# Side-chain replacements in a nanobody against an HxlR-family regulator

The site on this HxlR-family transcriptional regulator from Bacteroidota posed a mixed chemical problem. Its helices presented acidic, basic and neutral polar groups around an isoleucine, while neighboring strands and a loop exposed valines and prolines. A binder had to cover the nonpolar surface without leaving nearby charges buried and unpaired.

Target sequence: MEKIYKIGSKTFNCPVALASNVINGKWKLQIINLLSSAEKVRYHVLKNDIVGISEKMLIQHLRELEADGLVSRKVYPVVPPMVEYALTKAGKNFVPVISSLREWGEQYKK

Starting nanobody (VHH): EVQLVESGGGVVQPGGSLRLSCAASGFDVEYVQMSWVRQAPGKGPEWVSSIIPGEDETYYADSVKGRFTISRDNSKNTLYLQMNSLRPEDTALYYCAREESVGGRASWKSSQGTLVTVSS

All structures were predicted and all outcomes computed from their interfaces, not measured. Numbering is sequential along each chain and follows no antibody scheme. Residues are the nanobody's unless assigned to the target. Each mutant was built on and compared with the running best.

(1) R98→I was a poorer predicted binder than the starting design. R98 had formed a salt bridge with target E55, which the shorter, uncharged isoleucine could not supply. The mutant could not be placed reliably on the target, suggesting that this charge pair helped anchor the complex.

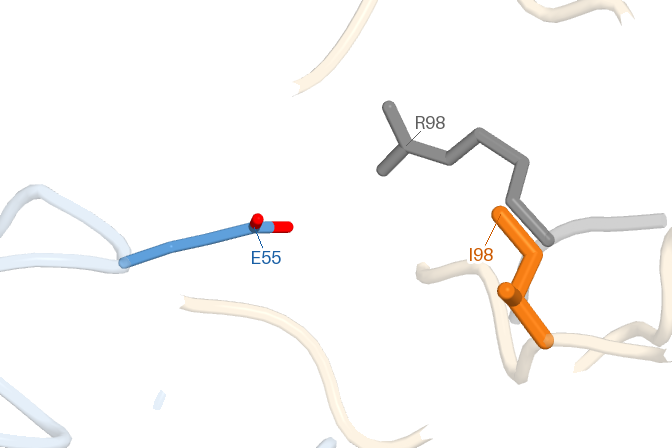
R98→I beside target E55, with the old side chain gray, the new one orange and target residues blue. The close-ups each come from a single predicted structure, whose polar contacts are dashed; the text counts only contacts that most of the models share.

(2) Y31→R + S101→G ranked lower. Y31 had rested against target E55, K56 and I59, and S101 against target H44; the mutant had no dependable binding geometry. Either losing the aromatic ring or removing the serine side chain could have been responsible.

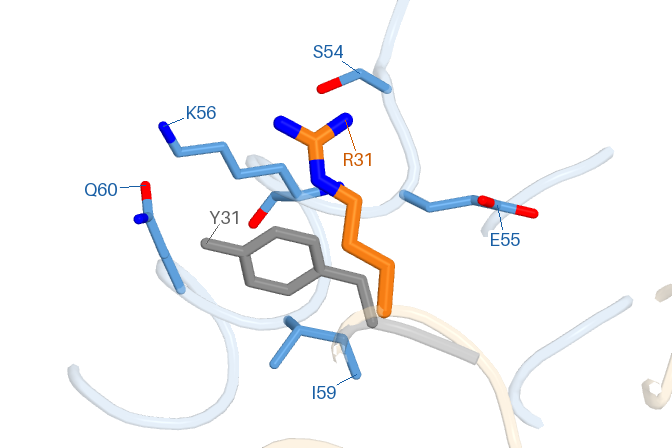
Y31→R, laid onto the earlier design's pose, with target S54, E55, K56, I59 and Q60.

(3) Y31→E was computed to be unfavorable. Again, no convincing arrangement emerged. Glutamate probably could not match the ring's coverage of target I59 and the aliphatic part of K56, and any attraction to that lysine may have been offset by target E55.

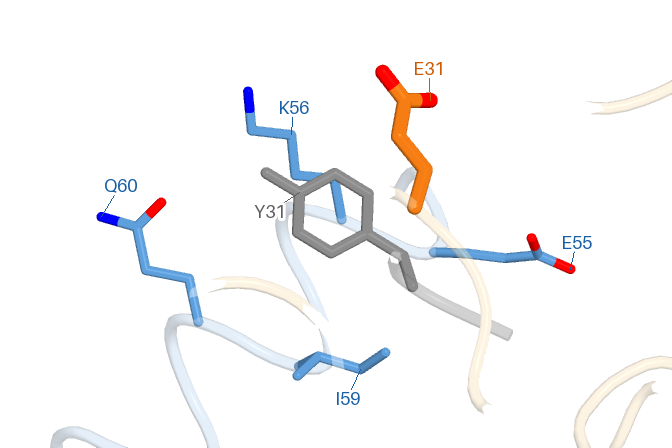
Y31→E with target E55, K56, I59 and Q60.

(4) F27→Y + P53→E ranked far higher and became the running best. F27 had grazed target E55, whereas Y27 made no consistent contact; E53 lay against target I59, as proline had. Elsewhere, S101 gained a hydrogen bond to target H44 and packing against target K47. The benefit may therefore have been indirect, and neither replacement could be credited alone.

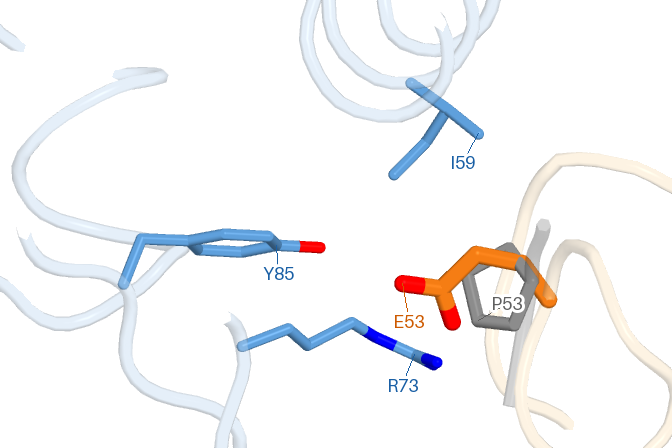
P53→E with target I59, R73 and Y85.

(5) S50→P had a positive predicted effect and was carried forward. Both residues contacted target P81, while Y59 lost its contact with target V75. A nonpolar ring plausibly suited the target's proline loop better than a hydroxyl did, although the contacts alone did not explain the gain.

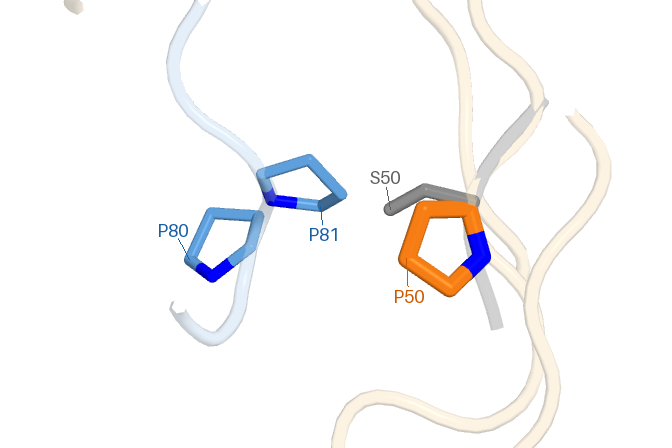
S50→P with target P80 and P81.

(6) I52→L + E53→P was a better predicted binder and became the running best. Leucine covered the same target residues as isoleucine, V75, P81 and V83, and the restored proline still met target I59. A closer nonpolar fit was possible, but the two contributions were not separated. Glutamate at position 53 was evidently dispensable in this setting.

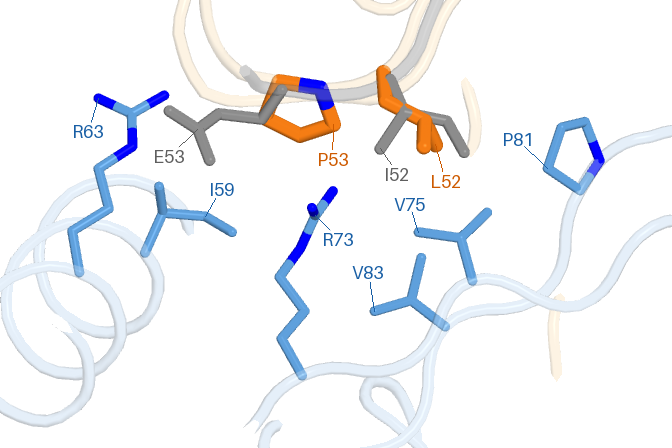
I52→L + E53→P with target I59, R63, R73, V75, P81 and V83.

(7) G104→Y + A106→Y ranked far lower. Where glycine had only skimmed the surface, Y104 hydrogen-bonded to target D49 and made a backbone hydrogen bond with target H44. However, Y106 lost alanine's packing against that histidine, and E99 lost its hydrogen bond to it. Packing of Y31 against target Q60 and L52 against target P81 also disappeared. Two large rings may have crowded the loop.

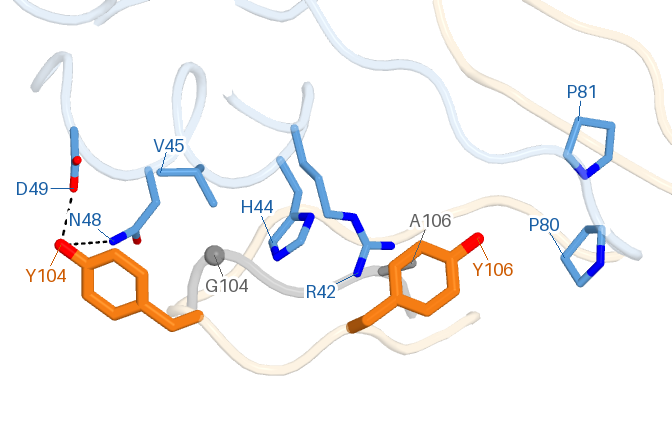
G104→Y + A106→Y with target R42, H44, V45, N48, D49, P80 and P81.

(8) Y31→W + P50→L was computed to be strongly unfavorable. Tryptophan still lay along the helix but lacked tyrosine's hydrogen bond to target Q60 and its contact with target R63. L50 reached only target P81, whereas proline had also met target P80. The nanobody shifted on the site, perhaps to accommodate one or both larger side chains.

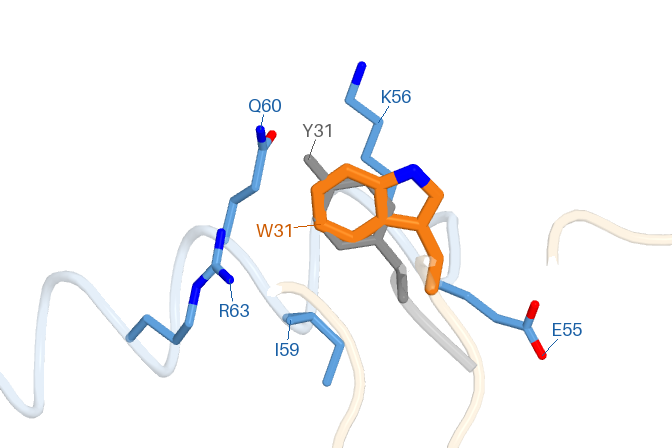
Y31→W with target E55, K56, I59, Q60 and R63.

(9) D28→Q + G104→Y had a large negative predicted effect. Position 28 only brushed target K56 before and after, although removing its charge may have weakened a longer-range attraction. Y104 again bonded to target H44 and D49, but Y31 lost target Q60 and L52 lost target P81. The new contacts apparently did not repay these losses.

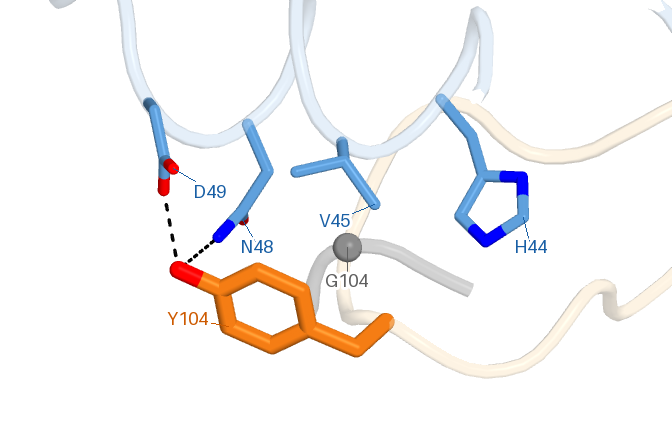
G104→Y with target H44, V45, N48 and D49.

(10) E99→S was a much poorer predicted binder. E99 had both lain against target H44 and hydrogen-bonded to it, and the mutant yielded no trustworthy complex. Serine was probably too short to substitute, and it also lacked the negative charge.

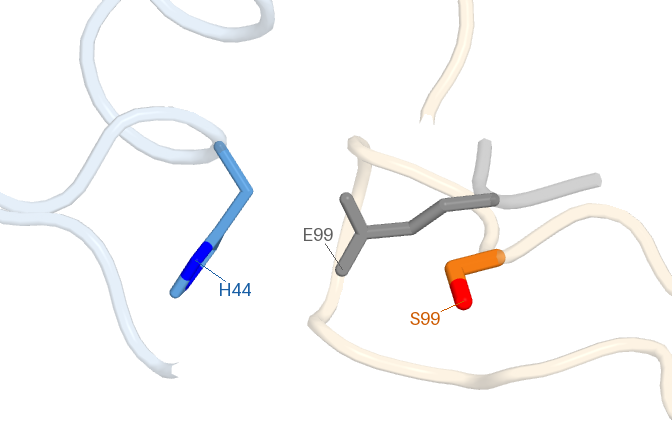
E99→S with target H44.

(11) R105→K + W108→P ranked far lower. R105 had made only marginal contact with target H44, while W108 had covered target P80; the mutant's placement was uncertain. Exchanging an aromatic face for a backbone-constraining proline seemed the likelier cause, but it was not tested alone.

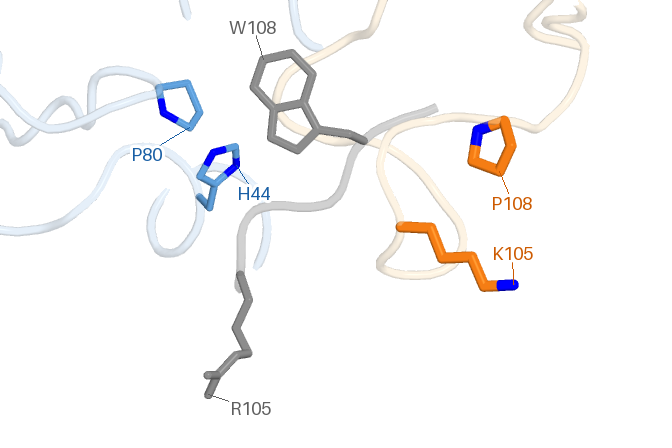
R105→K + W108→P, laid onto the earlier design's pose, with target H44 and P80.

(12) V32→R had a negative predicted effect. Arginine kept valine's contact with target E55 and added a salt bridge, but R98 lost its own bridge to that glutamate. Y31 and L52 also lost packing against target Q60 and P81, respectively. The new charge appeared to compete for a partner that was already paired.

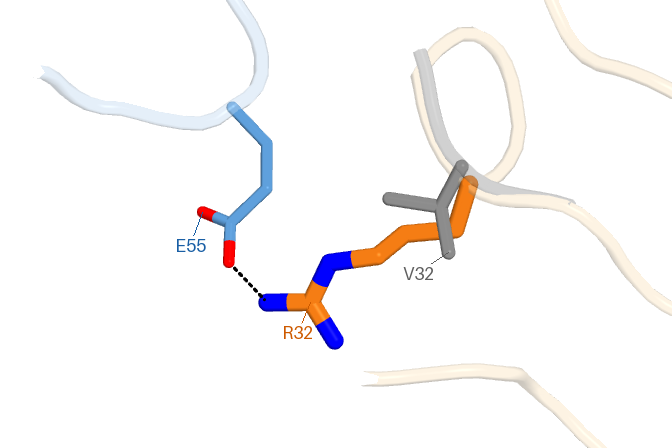
V32→R with target E55.

(13) G104→Y + A106→S ranked about level with the running best and was not adopted. Y104 replaced glycine's glancing contacts with hydrogen bonds to target N48 and D49 and a backbone hydrogen bond with target R42. Serine, nearly as small as alanine, stayed against target H44. The added bonds brought no net gain, possibly because they only repaid the cost of displacing water.

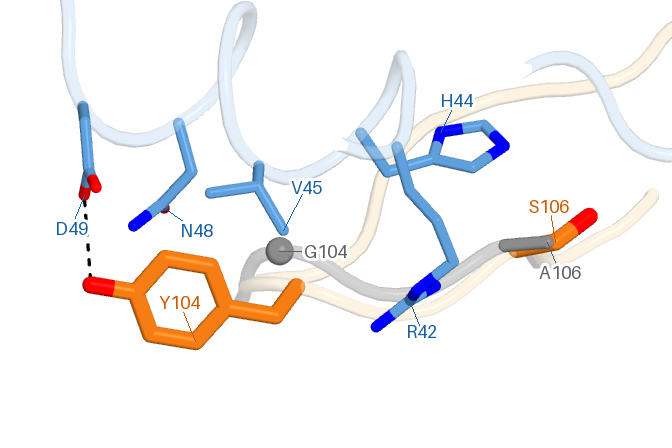
G104→Y + A106→S with target R42, H44, V45, N48 and D49.

(14) G104→Y alone was computed to be unfavorable. Tyrosine engaged target H44, V45 and D49, but the hydrogen bonds from Y31 to target Q60 and from E99 to target H44 were lost. Comparison with mutants 7, 9 and 13 suggested that, with Y104 present, A106→S relieved the penalty, whereas A106→Y and D28→Q deepened it.

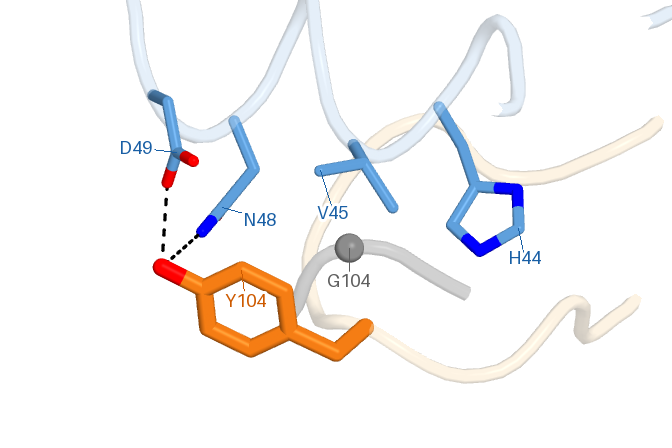
G104→Y with target H44, V45, N48 and D49.

(15) P53→W + S107→A had an essentially neutral predicted effect, and the running best was retained. Tryptophan kept proline's contact with target I59, reached target Y43 and V83, and made a backbone hydrogen bond with target R63. Position 107 had no consistent contact in either form. The contacts did not explain why wider coverage brought no benefit.

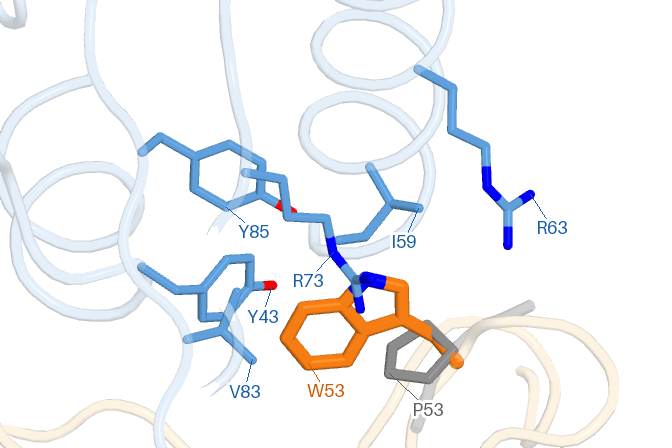
P53→W with target Y43, I59, R63, R73, V83 and Y85.

(16) Q33→L + P50→S was a much poorer predicted binder. Leucine touched target P81 but could not reproduce glutamine's hydrogen bond to its backbone, and serine gave up most of proline's contact with target P80 and P81. The nanobody moved, and Y31 lost target Q60. The result agreed with the preference for proline in mutant 5, although the share due to Q33→L remained unresolved.

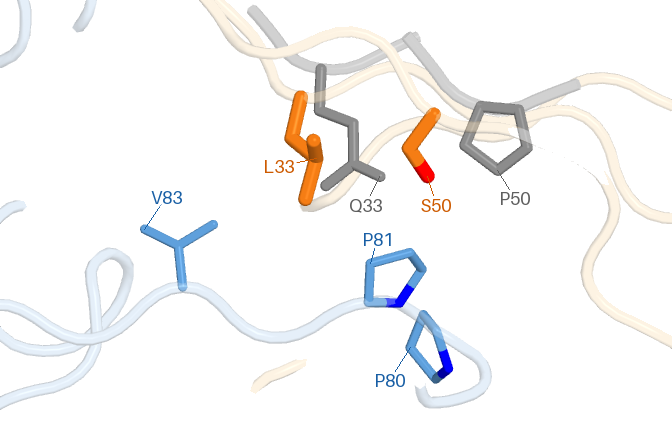
Q33→L + P50→S with target P80, P81 and V83.

The best design overall was mutant 6, which carried F27→Y + S50→P + I52→L relative to the start. It was a far better predicted binder than the starting nanobody, and its interface was modelled with confidence.

Final sequence: EVQLVESGGGVVQPGGSLRLSCAASGYDVEYVQMSWVRQAPGKGPEWVSPILPGEDETYYADSVKGRFTISRDNSKNTLYLQMNSLRPEDTALYYCAREESVGGRASWKSSQGTLVTVSS

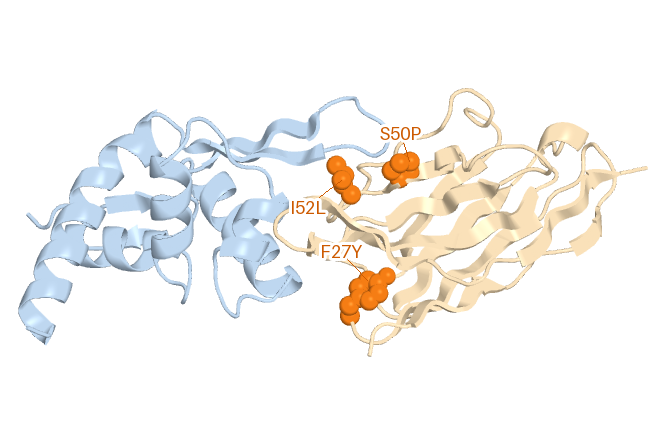
The whole final complex, with the target pale blue, the nanobody pale orange and side chains that differ from the start as orange spheres.

Taken together, the predictions favored nonpolar coverage of the target's proline loop and adjoining valines. W47, P50, Y59 and W108 surrounded target V79, P80 and P81, L52 spanned target V75, P81 and V83, and the Q33 amide bonded to the loop's backbone. Along the helical face, tyrosine was preferred at position 31, where it covered target I59 and hydrogen-bonded to target Q60. Position 53 accepted varied side chains, and any contribution from Y27 appeared indirect.

The favored polar arrangement paired R98 with target E55, E57 with target R73 and E30 with target R63. Target H44 was held by E99, S101 and a small residue at position 106. The predictions argued against removing the long charged side chains at 98 or 99, adding a competing arginine at 32, or introducing bulk at 31 and 50 together or at 104 and 106 together. New contacts were generally a poor trade when they displaced established ones at target H44, E55, Q60 or P81.